The target was the zinc ribbon domain-containing protein from an Acidobacteriota bacterium.

Target sequence: MRSAGVENRCPVCQARFRGARICSRCGADLEPLMLLAVKAWQLRQAARQALEAGNVERALGFAIEAQGIQGTDGGEALRLLGAWLKTVCGSSSCCSSPR

Starting binder: DEIEIELLIYRNEDGNWILKVTIRKDNGEVLYTITFETESKSKSEIIKEIAIKILDVMDYLIKNNGPEAVIEFLKALTEIADTIKEIIN

Predicted structure:
Amino acid sequence: MRSAGVENRCPVCQARFRGARICSRCGADLEPLMLLAVKAWQLRQAARQALEAGNVERALGFAIEAQGIQGTDGGEALRLLGAWLKTVCGSSSCCSSPR
Amino acid sequence: DEIEIELLIYRNEDGNWILKVTIRKDNGEVLYTITFETESKSKSEIIKEIAIKILDVMDYLIKNNGPEAVIEFLKALTEIADTIKEIIN
């Protein structure tokens, strides 16, 4: 989860901007990137929810997908935690969902 | 500032397993601590509670120390993974 108060920056040229879908400096259409960022965020939240429910396999799958869309430090931590929990549970079904 | 992440895993007097995570400054000041105990919990409850507690530590570390601290924490957890497997089983 990103810190509150961080200004939006163009992911192409790093210029600061507000309220613009098109970066005024480099002309990039940022809506597709913003939509992908939202999707990746949703996947990270799903991974957290799965972990809280004990569903390690689902959590790992969600975290892997999120990192494929947008690699973030928080998403990498979720992926590593999921992988670690699989190791702790063993290779069998001990990571099934809770009742 | 630089921090130390300490993991302690031991059995208490009642025979229950304790996992304690303590985050300290170099001067010894405790910044954050959590404790998990296995007292009468099923395997699935232990897994779920461990995951929740670890998420809490990760959230603290990301907010206060950045992502590299999380990686160090997960490395430390991996070093005790065999003991954690014994606790779960």

Every structure and binding effect described here was computed, and none was measured.

The first candidate carried L77→W, in the binder's second helix, where the leucine lay against the target's W84 and hydrogen-bonded to it through its own backbone. Here is what the edit did: it lowered predicted affinity. The complex could no longer be modelled with confidence, perhaps because a second indole was too bulky to fit beside W84.

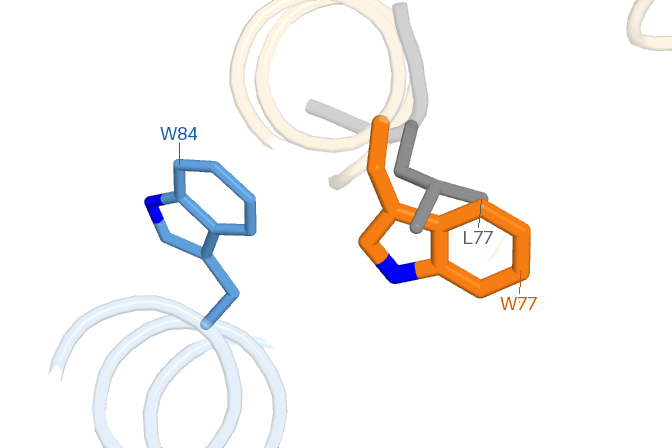
L77→W beside the target's W84, with the old side chain gray, the new one orange and target residues blue. These views use one predicted model apiece and draw its polar contacts as dashes; the text goes by what most predictions agree on, which may be fewer bonds.

Next came D59→K in the binder's first helix, where the aspartate formed a salt bridge with the target's R48. Through this edit, predicted affinity fell. No reliable binding arrangement emerged, plausibly because an attractive charge pair had become two neighbouring positive charges.

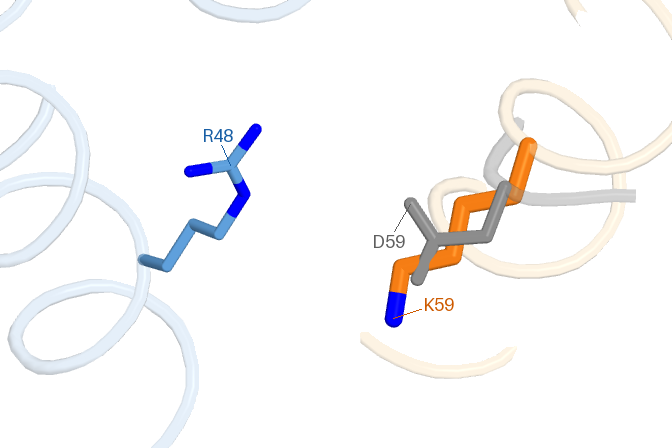
D59→K and the target's R48.

The third candidate combined A51→M and P67→N. The alanine, in the first helix, only grazed the target's L51 and L85, while the proline, in the second, rested on the target's D73. Grafting the pair onto the parent sequence loosened its predicted grip. The binder's placement became uncertain. Methionine may have crowded a space suited to alanine, but the two effects could not be separated.

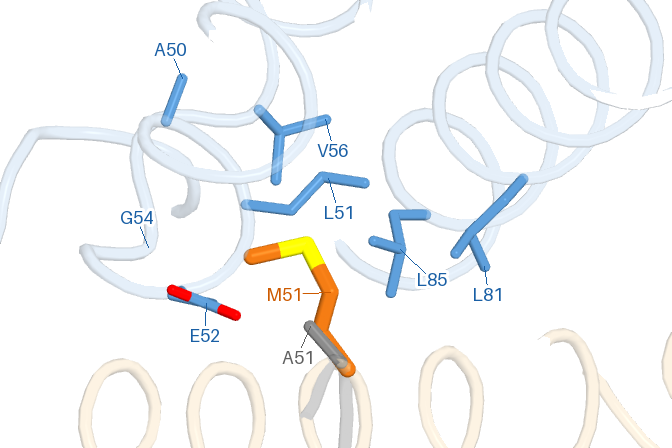
A51→M laid onto the earlier pose, near the target's L51, L81 and L85.

L77→D returned to the binder leucine lying against the target's W84. The prediction amounted to a large setback, with no trustworthy pose. A carboxylate probably paid heavily for giving up water in a nonpolar site, while offering the indole little surface to pack on.

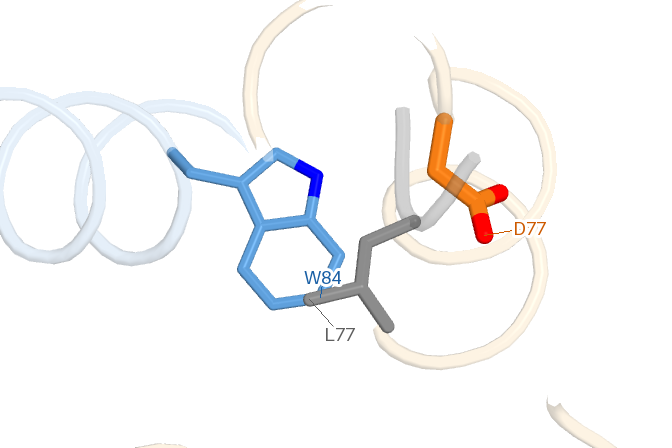
L77→D beside the target's W84.

The same leucine, still paired with the target's W84, was then edited by L77→S. With serine introduced, predicted affinity fell, and the docking was again uncertain. Since a small, uncharged residue also fared poorly, the site seemed to need leucine's hydrophobic volume.

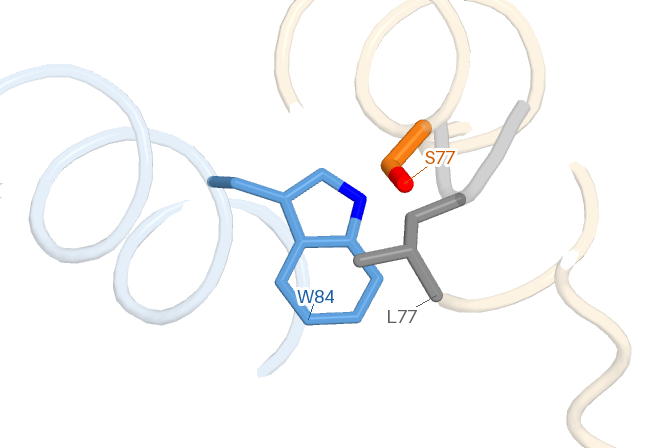
L77→S beside the target's W84.

D82→E lengthened an acidic side chain in the binder's second helix that had no consistent contact with the target. This edit raised predicted affinity and was kept in the parent sequence. The glutamate had no consistent partner either, so contacts did not explain the gain. Glutamate generally suits a helix better than aspartate, and may have steadied the binder's fold.

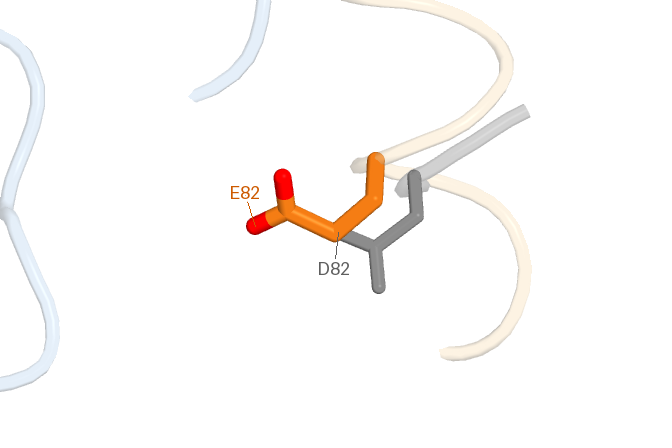
D82→E, with no target residue close enough to be drawn.

N89→L altered the binder's last residue, a loop asparagine hydrogen-bonded to the backbone of the target's V88. With this modification, computed affinity dropped. Leucine found no lasting contact. Elsewhere, binder I47 and I62 picked up the target's C94 and D73, and binder L55 traded the target's L51 for L78. These shifts apparently did not make up for the hydrogen bond, which a leucine side chain cannot supply.

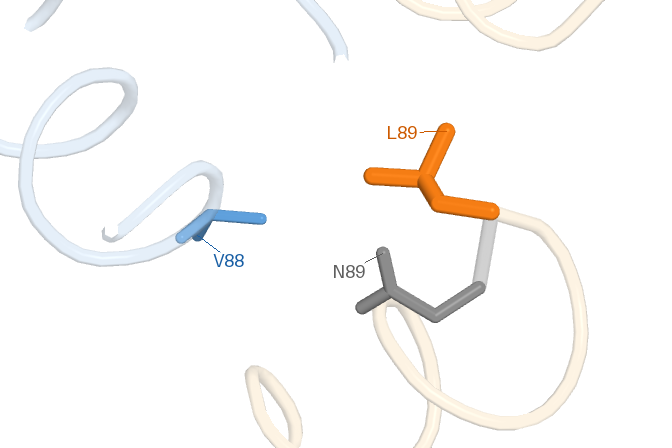
N89→L near the target's V88, with the old binder laid onto the new pose.

L55→E changed a first-helix leucine nestled among the target's R48, L51 and L81. Grafting it onto the parent sequence greatly loosened the predicted grip, and no convincing complex was found. Although an arginine was nearby, the position probably served as hydrophobic core, where burying a charge between leucines would be costly.

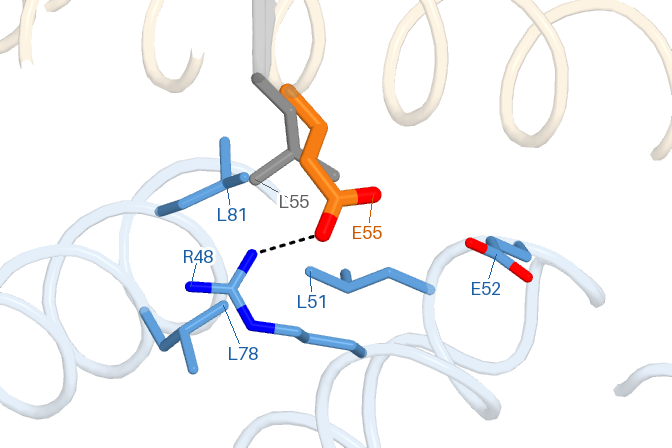
L55→E among the target's R48, L51, E52, L78 and L81.

The next candidate paired D59→P with I88→S. The binder's aspartate bridged to the target's R48, and its isoleucine, at the end of the second helix, leaned on the target's V88. In sum, this was a large predicted setback, leaving the pose unresolved. Proline removed the charge and may have distorted the helix, while serine gave up nonpolar surface. Either or both could have been responsible.

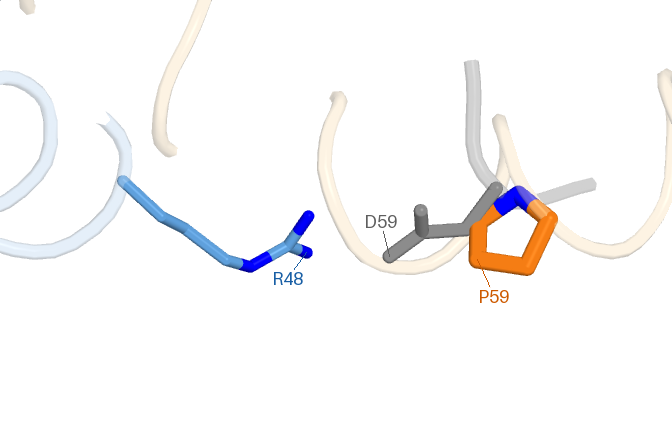
D59→P laid onto the earlier pose, beside the target's R48.

M58→I and P67→S were made together. The first-helix methionine packed against the target's A77 and L81, and the proline against its D73. With both introduced, predicted affinity rose greatly, and this candidate became the parent sequence. Isoleucine kept methionine's partners, while serine stayed against D73 and added a hydrogen bond to it. A hydroxyl suits a carboxylate, and a less flexible hydrophobic side chain may cost less to bury, but neither edit was tested alone.

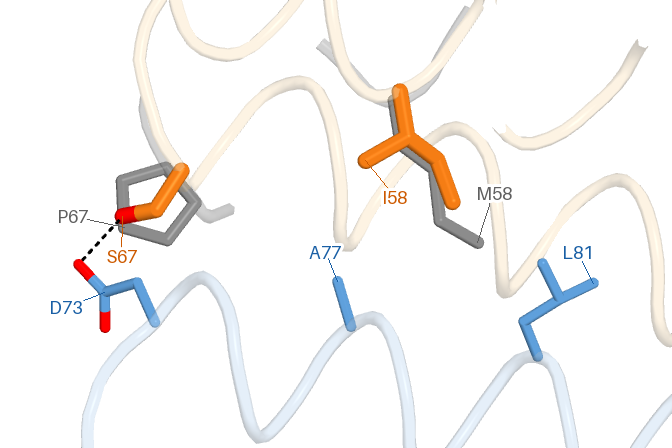
M58→I and P67→S with the target's D73, A77 and L81.

D59→K was then tried on the updated parent sequence, whose aspartate still paired with the target's R48. This time the edit lowered predicted affinity sharply. Once more the binder could not be placed reliably, suggesting that gains elsewhere had not made the salt bridge dispensable.

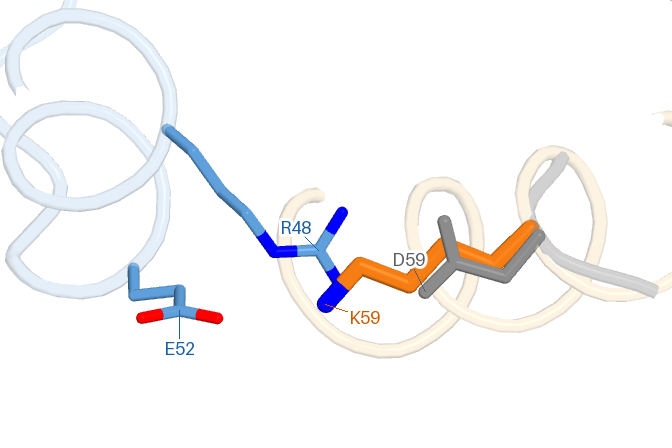
D59→K laid onto the earlier pose, near the target's R48 and E52.

L77→F put an aromatic ring in place of the binder leucine that packed on the target's W84 and made a backbone hydrogen bond to it. Through this edit, predicted affinity fell steeply. Phenylalanine still touched W84, and binder I71 gained the target's E76 and A77, but the hydrogen bond was gone. The ring may have pushed the backbone out of register. Taken with tryptophan, aspartate and serine, this suggested that both leucine's size and its hydrophobicity mattered.

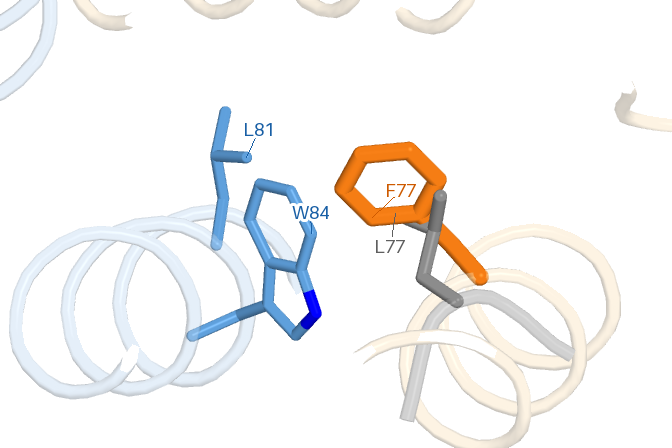
L77→F with the target's L81 and W84.

I47→V and D59→F both lay in the binder's first helix, where the isoleucine touched the target's C89 and the aspartate paired with its R48. Grafting them onto the parent sequence weakened the predicted grip greatly, and no dependable pose remained. Loss of the salt bridge was a likely contributor, as with the other replacements of D59, though the shorter valine's share was unknown.

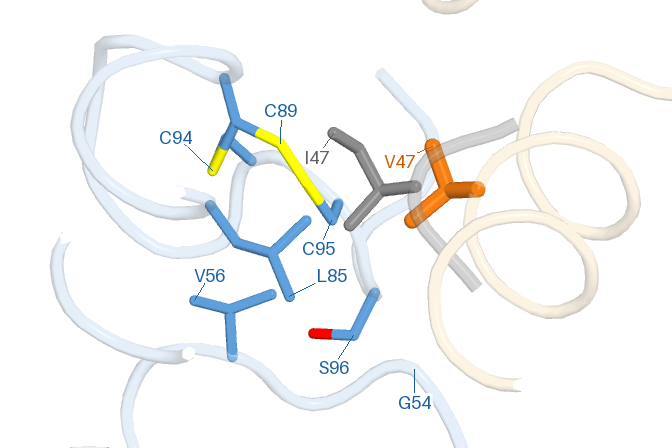
I47→V near the target's V56, L85, C89 and C94.

I71→F edited a second-helix isoleucine that only brushed the target's L80. The result was a predicted improvement, and the edit joined the parent sequence. The phenylalanine spread across the target's D73, E76, A77 and L80. It probably covered helical surface that isoleucine had been too short to reach, including the nonpolar stems of the acidic side chains.

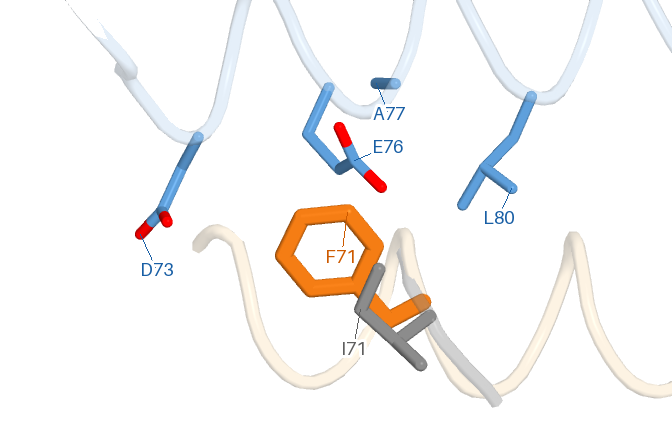
I71→F against the target's D73, E76, A77 and L80.

K48→R exchanged basic residues in the binder's first helix, where the lysine lay over the target's A53 and G54. With arginine introduced, predicted affinity held about steady, and the parent sequence kept lysine. Arginine retained that packing and hydrogen-bonded to the backbone of the target's E52, while binder I50 and A51 gained the target's L85. However, binder N89 lost a hydrogen bond to the backbone of the target's C89, so gains and losses may have cancelled.

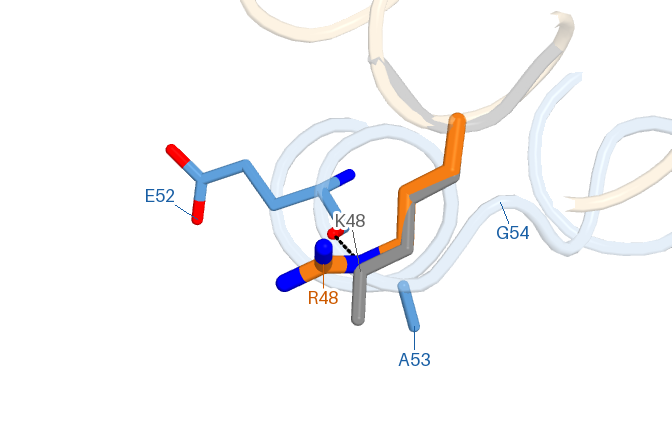
K48→R with the target's E52, A53 and G54.

Another candidate combined S67→L with the reversion F71→I. The binder's serine hydrogen-bonded to the target's D73, and its phenylalanine covered the stretch from D73 to L80. Together the edits lowered predicted affinity. Leucine packed on the target's D73, E76 and A77 without the hydrogen bond, and isoleucine again scarcely reached L80. Binder I58 and I62 gained some packing, but binder K43 lost the target's C89 and binder I50 lost its W84. The decline fitted the earlier benefit of phenylalanine, leaving the serine's own contribution unsettled.

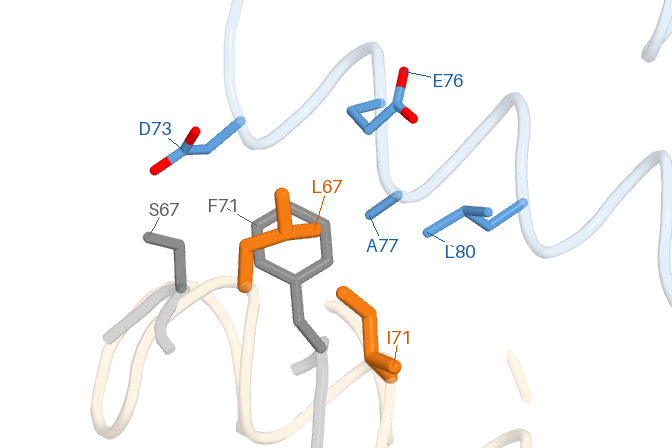
S67→L and F71→I with the target's D73, E76, A77 and L80.

S44→A removed a hydroxyl from a first-helix binder residue with no persistent target contact. Through this edit, predicted affinity stayed about level, and the parent sequence was unchanged. Alanine touched the target's S96, but so small a contact near the end of the target's chain probably added little.

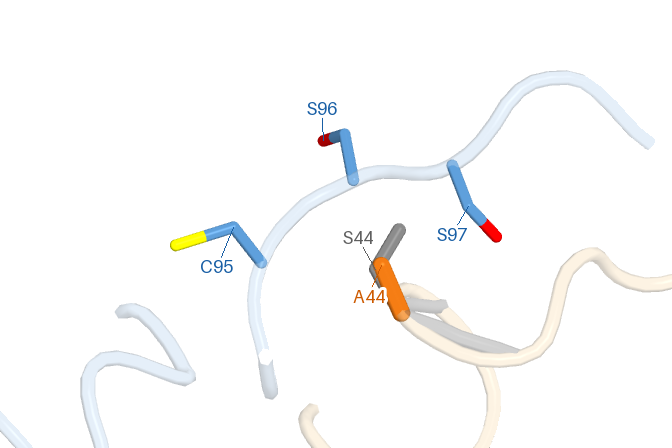
S44→A near the target's C95, S96 and S97.

K43→I was paired with I84→L. The binder's first-helix lysine packed on the target's C89 and C94 and hydrogen-bonded to the C89 backbone, while its second-helix isoleucine spanned the target's W84 and V88. Grafting both onto the parent sequence greatly loosened the predicted grip. The new I43 kept only C94, and L84 only W84. Binder L55 also lost the target's R48, binder A81 its W84, and binder N89 its hydrogen bond to the C89 backbone. Both edits seemed to loosen the hold around the end of the target's helix, and neither could be blamed alone.

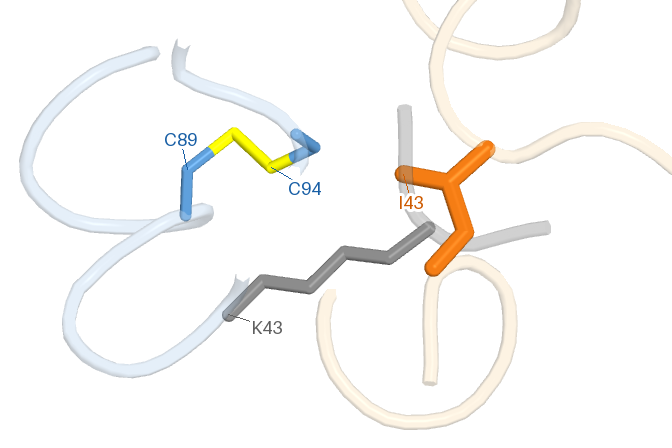
K43→I with the target's C89 and C94.

The best design carried M58→I, P67→S, I71→F and D82→E. Its predicted binding was far better than that of the starting binder, and its interface was modelled with confidence.

Final binder: DEIEIELLIYRNEDGNWILKVTIRKDNGEVLYTITFETESKSKSEIIKEIAIKILDVIDYLIKNNGSEAVFEFLKALTEIAETIKEIIN

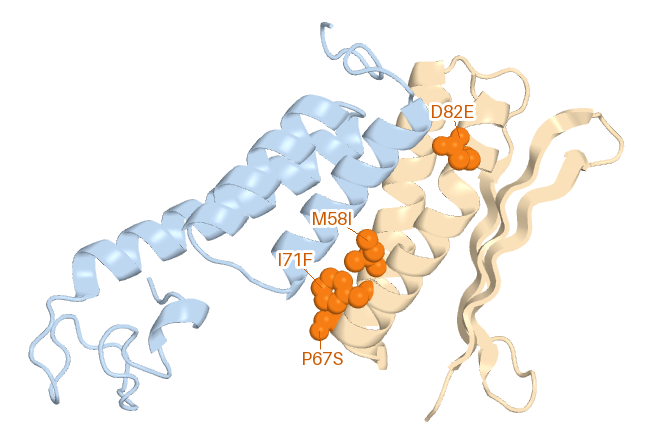
The final complex, with the target pale blue, the binder pale orange and the side chains that differ from the start as orange spheres.

For this target, the predictions favored a closely fitted hydrophobic core with polar anchors at its edges. Binder L55 against the target's L51 and L81, and binder L77 against its W84, were best left as leucines, with binder I54, L74, I84 and I88 completing the nonpolar face. An aromatic ring was favored at binder position 71, where there was surface to cover, but not at 77. The models preferred an acid at binder position 59 opposite the target's R48, and a hydrogen-bonding side chain at 89 near the target's V88 backbone. Support for I58, for S67 beside the target's D73, and for keeping K43 and I84 came only from paired edits. Glutamate was preferred at binder position 82, away from the interface, while the edits at 44 and 48 made little difference. The predictions argued against burying charge in the core, shrinking or enlarging L77, placing a positive charge opposite R48, and trading hydrogen bonds at the rim for hydrophobic side chains.